Researcher: How does an antibody grip a surface where exposed hydrophobic side chains lie beside acidic ones? It has to cover the first kind without leaving the second short of polar partners. Our target is a thioredoxin-like fold domain-containing protein from a Caldilineaceae bacterium, and the binder is an Fv, numbered sequentially along each chain.

Target sequence: MIPNNIRVDDIYIDDICVDIYVADHCPICVYSHEMAEFIRAQFPAVILRVINIEAGRELIPEAVFATPTYMLNGRVWSLGNPSPAQVSEKLHRLLVETGREEVTT

Starting design: VH: EVQLVESGGGLVKPGGSLRLSCAASGFTFSDYIMSWVRQTPEKRLEWVATITPSGAGTYFPDSVQGRFTISRDNAKNSLYLQMNSLRAEDTAVYYCARNGDFEDFVLFPSWGQGTTVTVSS VL: DIVMTQTPLSLSVTPGQPASISCKSSQSLFDPIYNGLLNWYLQKPGQSPQLLIYLASNRASGVPDRFSGSGSGTDFTLKISRVEAEDVGVYYCLQALEFPLTFGGGTKVEIK

The predicted pose of the binder on its target:
């Protein structure tokens, strides 16, 4: 729901992008794929990408030196897997701060 | 107290099939990666299969890829291993094993008692 | 595949004396997030394997402090400062860096 009274400067809230960097032979990354599905289901407004560093299709940021690595809007958010509770807290707050989700009272 | 109880082992001829089961209790089964690990008669430990909490992802070594299928039924707290085209080298004690949770990547903190599979002419 | 080599194959120890078990990997097990992706397990006679040490040096819950893990890169060591009768069994290392997950061949520890 978008409040009608927020259109002062005609600037809409920027997208929230989560990039999860994984590798094919990475046992730790098994949970990263499940976390990706959790984010897709619980936070549909978030733009989520799962990027395989071994696939060769994407430029890999210098900050990504291990897998899994979670990037939030181009900045390292987590080295290794965060918990679902940590993810929910972070993304919920960010969506509220950007006006993409209502504050829960 | 995590409990993992395997069943379904037995004697089978080469080329045959068996389905192993693992009944889980004492934890929220649907939150955990589950694996099968086998121990050969020579006492070597070999990883056999891993399945994601949702069941959507499965992983196998080349030695069993295409012959074994891992599955789970989260409503029944049960893990399964379907073994087809069995060979003599598949003879082992098969253990059901739980991985750690999301925050603590600790491989195989909990193991079942094992079920014995013998593949012999 | 990462090959894990354990030495010695067997070890006979006088009770109360120290023991040391080596595990060498064919590739470095270093990980920037977790450091050494190497675990140790003990299989006591007639039992399933049990976790002793994870991530090279962390003792699992309930494991006595006489067990310690150390090492980095390709060379890892499990030490038992004073071997007790309950410590007999076969010790295995496991690398968790890459699939396929691979175990060492085992080291049998006996009391003499």
């Amino acid at each position: 729901m978008i409040p009608n009274n927020i259109r002062v400067d005609d600037i809409y809230i920027d997208d929230i992008c989560v990039d999860i960097y994984v590798a094919d032979h990475c046992p730790i990354c098994v949970y990263s794929h499940e976390m990706a599905e959790f984010i897709r289901a619980q936070f549909p407004a978030v733009i989520l990408r799962v990027i395989n560093i071994e696939a060769g299709r994407e430029l890999i940021p210098e900050a990504v030196f291990a897998t899994p690595t979670y990037m939030l809007n181009g900045r390292v958010w987590s080295l290794g897997n965060p918990s679902p509770a940590q993810v929910s807290e972070k993304l919920h707050r960010l969506l509220v701060e950007t006006g993409r989700e209502e504050v829960t009272t | 107290e995590v409990q993992l109880v395997e069943s379904g082992g037995g004697l089978v001829k080469p080329g045959g099939s068996l389905r192993l089961s693992c009944a889980a209790s004492g934890f929220t089964f649907s939150d955990y990666i589950m694996s099968w690990v086998r121990q050969t008669p020579e006492k070597r430990l070999e990883w056999v299969a891993t399945i994601t909490p949702s069941g959507a992802g499965t992983y196998f070594p080349d030695s069993v890829q295409g012959r074994f299928t891992i599955s789970r039924d989260n409503a029944k707290n049960s893990l399964y291993l379907q073994m087809n085209s069995l060979r003599a080298e598949d003879t082992a004690v098969y253990y059901c094993a739980r991985n750690g949770d999301f925050e603590d990547f600790v491989l195989f903190p909990s193991w079942g008692q094992g079920t014995t599979v013998t593949v012999s002419s | 595949d990462i090959v894990m080599t354990q030495t010695p194959l067997s070890l006979s120890v006088t009770p109360g004396q120290p023991a040391s078990i080596s595990c060498k990997s064919s590739q470095s097990l270093f990980d920037p997030i977790y450091n050494g992706l190497l675990n140790w397990y003990l299989q006591k006679p007639g039992q399933s394997p049990q976790l002793l040490i994870y991530l090279a040096s962390n003792r699992a819950s309930g494991v006595p402090d006489r067990f310690s893990g150390s090492g980095s890169g390709t060379d890892f060591t499990l030490k038992i400062s004073r071997v007790e009768a309950e410590d007999v069994g076969v010790y295995y290392c496991l690398q968790a860096l890459e699939f396929p997950l691979t175990f060492g061949g085992g080291t049998k520890v006996e009391i003499k």

Modeller: The structures and binding outcomes here are computational estimates, and none has been measured. The site includes helical residues P27, I28, V30, Y31 and E34 of the target, with neighbouring loops. VH mostly covers the helical face, while VL reaches around H25, P27, I28 and F65.

Researcher: Do VH A56R and VH F102Y together push the predicted affinity up or down?

Modeller: Up, and this variant becomes the reference. In CDR-H2, A56 has no lasting contact, whereas arginine reaches a salt bridge with target E37. In CDR-H3, Y102 keeps the phenylalanine's contacts with target Y31 and P84 but trades S83 for M35. VH E103 also gains a hydrogen bond to target Q86. Either the charge pairing or the resettled ring could be responsible.

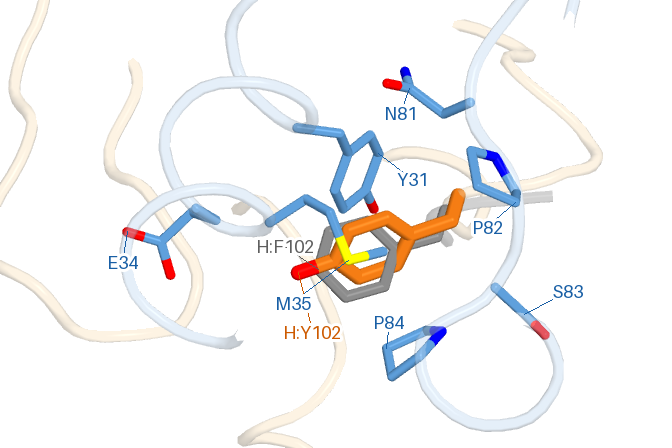
VH F102Y near target Y31, M35, S83 and P84, with the old side chain gray, the new one orange and target residues blue. Each close-up shows one of several predicted models, with close polar atoms joined by dashes; a bond that most other predictions lack is treated as absent in the text.

Researcher: Would VH Y102E with VH E103Y bind any differently from the reference?

Modeller: Yes, more weakly in the prediction. Glutamate at 102 still meets target Y31 and adds a backbone hydrogen bond there, but loses M35 and P84. Tyrosine at 103 lies against target S83 and P84, without the bond to Q86. I infer that a ring moved along by one position cannot cover the same hydrophobic patch.

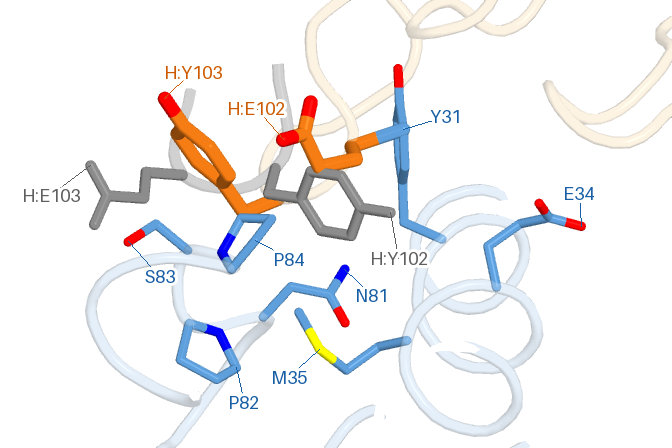
VH Y102E and E103Y, with target Y31, M35, S83 and P84.

Researcher: Would VH D101K with VH Y102F be a gain or a loss?

Modeller: A large predicted loss. In the reference, D101 only grazes target Y31, while Y102 rests against Y31, M35 and P84. The variant cannot be placed reliably, so there are no new contacts to read. Phenylalanine works at 102 in the starting pose, which casts suspicion on the charge reversal without isolating it.

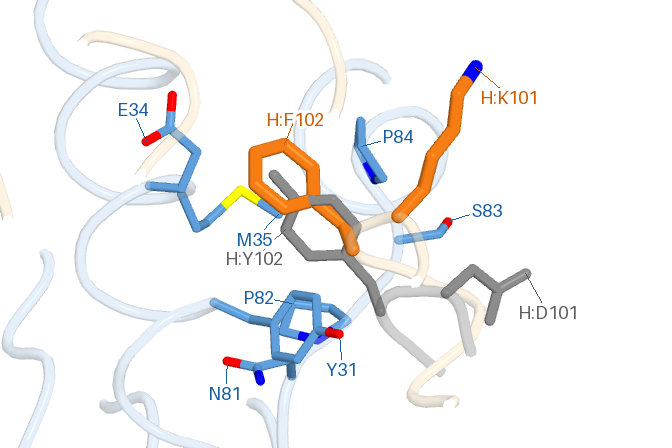
VH D101K and Y102F, with target Y31, M35 and P84.

Researcher: Which way does VH Y102F with VL P32K move the affinity?

Modeller: Sharply down, as modelled. P32 in CDR-L1 normally sits against target F65 and A66, and the variant's binding geometry is too uncertain to describe. A flexible, charged lysine may be a poor replacement for a rigid, nonpolar ring there, though the tyrosine's hydroxyl is removed too.

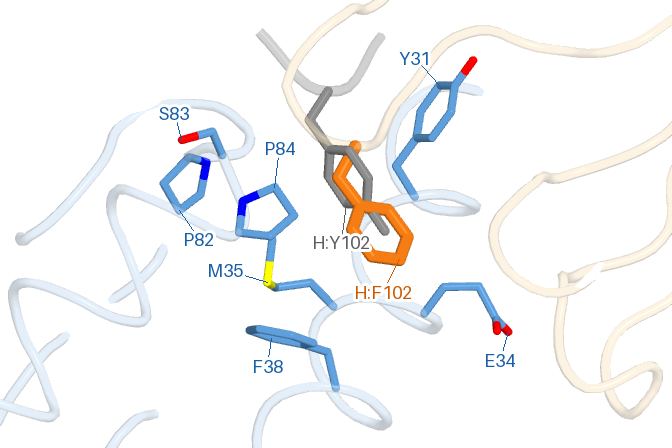
VH Y102F, with target Y31, M35, F38 and P84.

Researcher: Does VH Y59Q alone change how the binder holds the target?

Modeller: Yes, it is predicted to bind far more weakly. Y59 in CDR-H2 leans on target V30, and with glutamine no dependable pose emerges. The broad aromatic face probably covers the valine, or supports its own loop, in a way that a slender polar chain cannot.

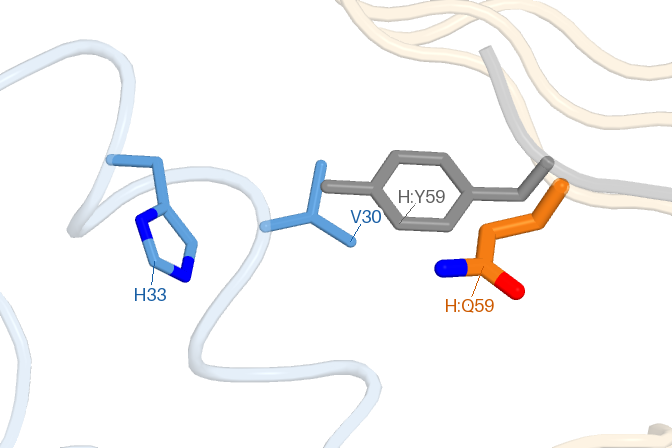
VH Y59Q, with target V30 and H33.

Researcher: Is VH T52S with VH F105P a gain or a loss?

Modeller: A large computed gain, and the pair joins the reference. Serine preserves the threonine's contact and hydrogen bond with target E34. F105 lies against target P27 and I28, whereas proline meets I28 and Y31, and VH V106 takes up contact with P27. Meanwhile VH Y102 loses target M35, and VH E103 loses S83 and Q86. Proline may stiffen CDR-H3 in a better-fitting shape, but the serine's share cannot be separated out.

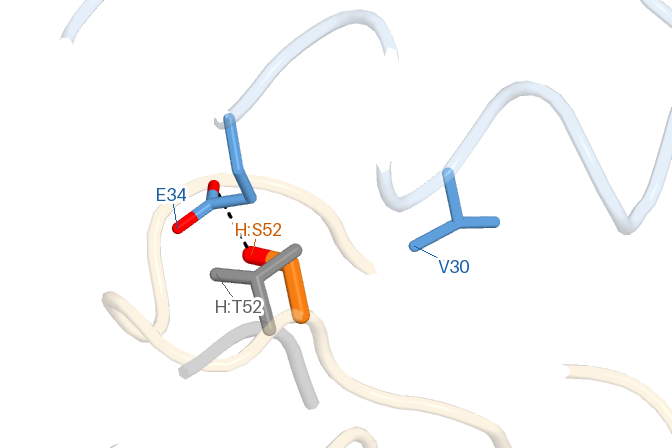
VH T52S, with target V30 and E34.

Researcher: Does VL Y34E raise or lower the affinity?

Modeller: It lowers the predicted affinity. Y34 in CDR-L1 covers target I28, while glutamate finds no lasting partner. A carboxylate offers little to an isoleucine, so I suspect the lost nonpolar cover matters. The salt bridge from VH R56 to target E37, which has lapsed in the reference, reappears without rescuing the variant.

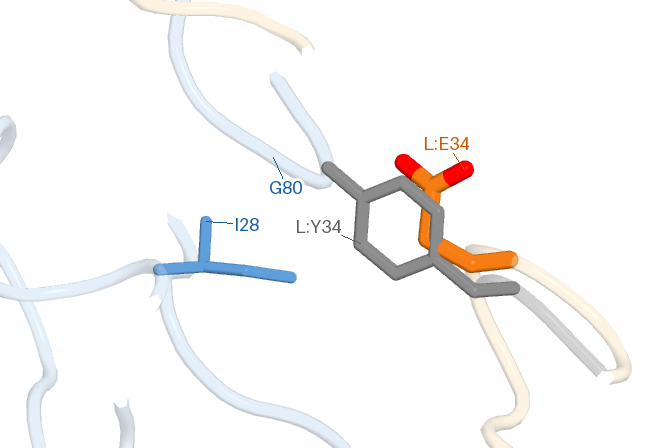
VL Y34E, with target I28 and G80.

Researcher: Would VL L101V bind differently from the reference?

Modeller: Yes, more strongly according to the prediction, so the valine is kept. Leucine in CDR-L3 presses against target P27, while the shorter valine hardly reaches it. Elsewhere, VH Y102 regains target M35. Trimming this side chain may let the Fv settle more comfortably, although the local contacts alone don't explain the improvement.

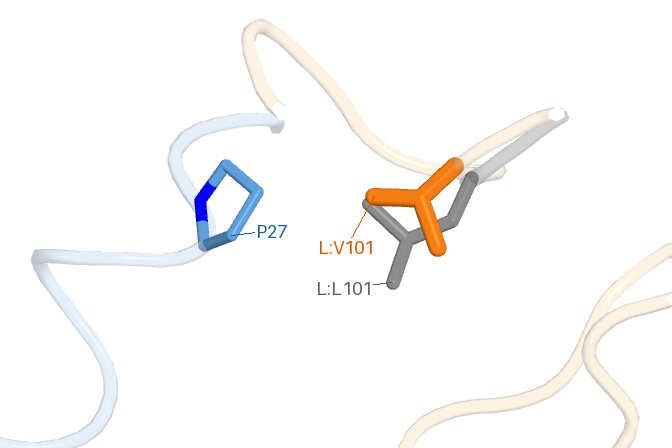
VL L101V, with target P27.

Researcher: Do VH Y102F and VL Y34A add up to a gain or a loss?

Modeller: A large loss in modelled binding. F102 stays on target Y31 and P84 but exchanges M35 for P82 and S83. Alanine at VL 34 gives up the contact with target I28, while VL I33 picks up P68. Uncovering I28 is a plausible cost, as with glutamate, but both substitutions may contribute.

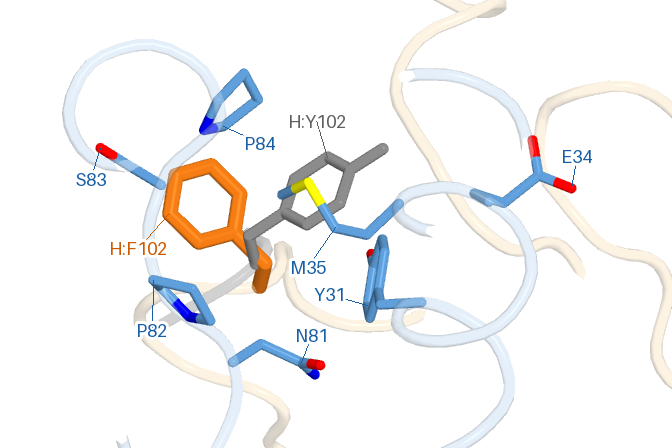
VH Y102F, with target Y31, M35, P82, S83 and P84.

Researcher: Do VH S52Y and VL L97M send the affinity up or down?

Modeller: Far down, in the prediction. Tyrosine at VH 52 lies against target V30 and H33, abandoning the serine's hydrogen bond to E34. At VL 97, methionine only brushes target H25 and P27, just as leucine does. The VH R56 salt bridge returns, but the likelier influence is a bulky ring occupying a spot where a short hydroxyl serves E34.

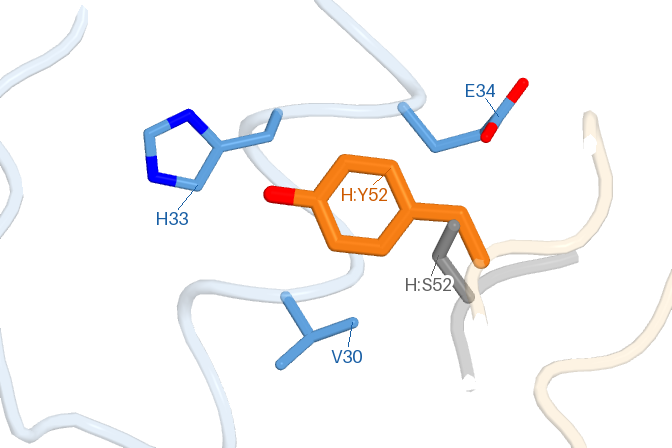
VH S52Y, with target V30, H33 and E34.

Researcher: Would VH I33W with VH S54Q make any difference to binding?

Modeller: Yes, binding is expected to be much weaker. I33 in CDR-H1 fits against target V30 and Y31, with a backbone hydrogen bond to Y31. S54 bonds to target E34 through both backbone and side chain. The variant has no trustworthy placement. Both replacements are larger, so crowding of this close fit is a reasonable guess.

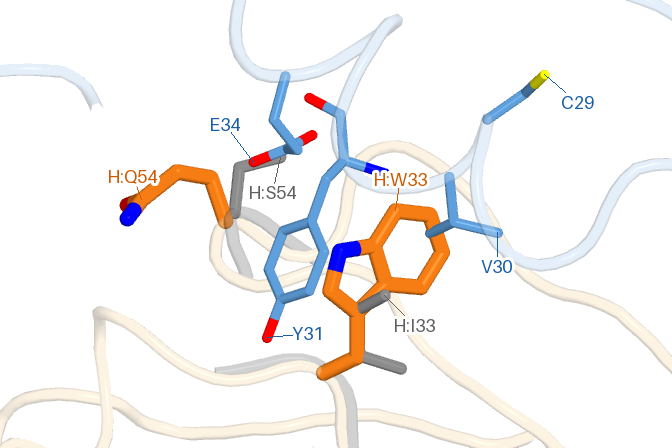
VH I33W and S54Q laid onto the earlier design's pose, with target V30, Y31 and E34.

Researcher: Is VH D101H a gain or a loss?

Modeller: A predicted loss. Aspartate and histidine both just skim target Y31, but the neighbouring VH Y102 loses target M35. With the lysine variant in mind, I infer that aspartate helps hold CDR-H3 in shape, despite contributing little direct contact.

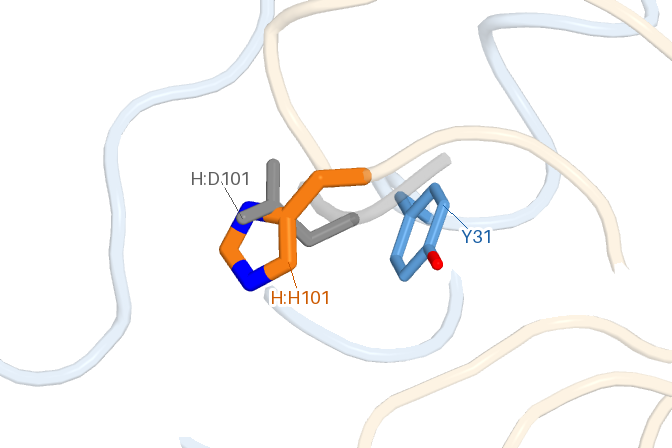
VH D101H, with target Y31.

Researcher: In which direction does VL Y34I take the affinity?

Modeller: Steeply down, as computed. Isoleucine still contacts target I28, as tyrosine does. Across the interface, VH Y102 shifts from target M35 towards P82 and S83, and VH R56 regains its salt bridge. Nonpolar contact with I28 therefore seems insufficient. The tyrosine's shape or hydroxyl may matter, but the contacts don't explain why isoleucine fares so badly.

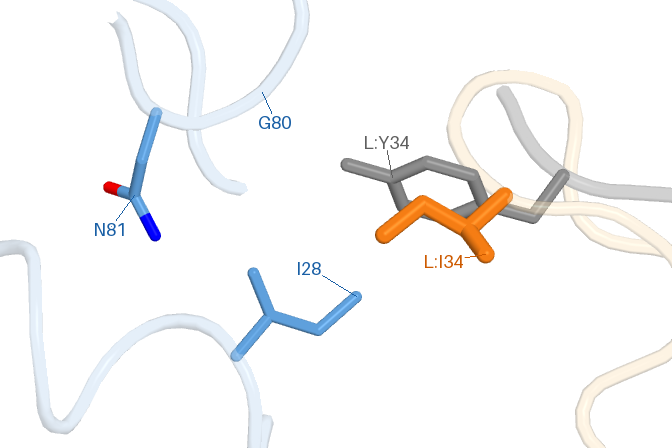
VL Y34I, with target I28, G80 and N81.

Researcher: Would VH Y102Q with VL E98Q bind any differently?

Modeller: Yes, far more weakly in the model. Q102 keeps target Y31 and P84 and adds a backbone hydrogen bond with N81, but loses M35. VL Q98 rests on target H25, as glutamate does. As with Y102E, a new hydrogen bond may be poor compensation for an aromatic face, though removing the VL charge could also cost something.

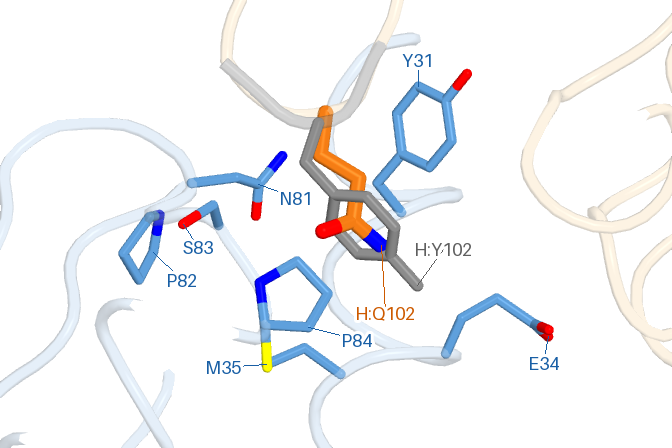
VH Y102Q, with target Y31, M35, N81 and P84.

Researcher: Would VL Y34H with VL A96L be a gain or a loss?

Modeller: A large predicted loss. Histidine scarcely reaches target I28, and leucine at 96 remains as marginal to target P27 as alanine. The VH R56 salt bridge again appears. A smaller, more polar ring seems a poor substitute for tyrosine, although the leucine's added bulk could share the blame.

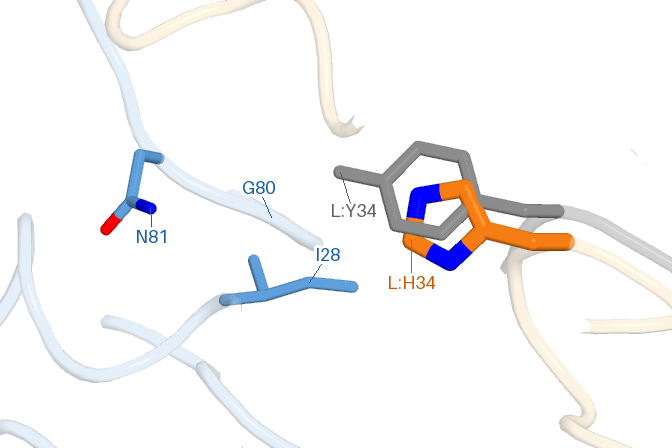
VL Y34H, with target I28, G80 and N81.

Researcher: Which design comes out best overall?

Modeller: The one carrying VH T52S, A56R, F102Y and F105P with VL L101V. It is predicted to bind far better than the start, and its interface is modelled with confidence.

Final design: VH: EVQLVESGGGLVKPGGSLRLSCAASGFTFSDYIMSWVRQTPEKRLEWVATISPSGRGTYFPDSVQGRFTISRDNAKNSLYLQMNSLRAEDTAVYYCARNGDYEDPVLFPSWGQGTTVTVSS VL: DIVMTQTPLSLSVTPGQPASISCKSSQSLFDPIYNGLLNWYLQKPGQSPQLLIYLASNRASGVPDRFSGSGSGTDFTLKISRVEAEDVGVYYCLQALEFPVTFGGGTKVEIK

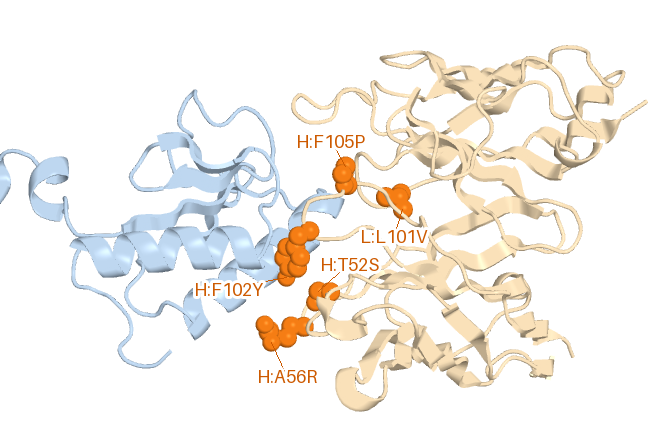
The whole final complex, with the target pale blue, the binder pale orange and side chains that differ from the start as orange spheres.

Researcher: What does this target want from a binder?

Modeller: The predictions favor close nonpolar cover of target I28, V30 and Y31, with small hydrogen-bonding side chains beside E34. In VH, that means I33 and Y59 around target V30, serines at 52 and 54, and an aromatic at 102, where tyrosine spans target Y31, M35 and P84. Aspartate at VH 101 and proline at VH 105 may help shape that loop. VH R56 lies against target E37, but its salt bridge comes and goes and is no guide to the outcome.

In VL, they favor tyrosine at 34 over target I28 and the compact valine at 101. The best design also retains VL P32 against target F65 and A66, and VL F99, which covers C26, P27 and V30 and bonds backbone to backbone with H25.

They argue against replacing VH Y59, VH D101 or VL Y34 and, less certainly because those substitutions come in pairs, against added bulk at VH 33, 52 and 54, a nonaromatic polar chain at VH 102, or lysine at VL 32.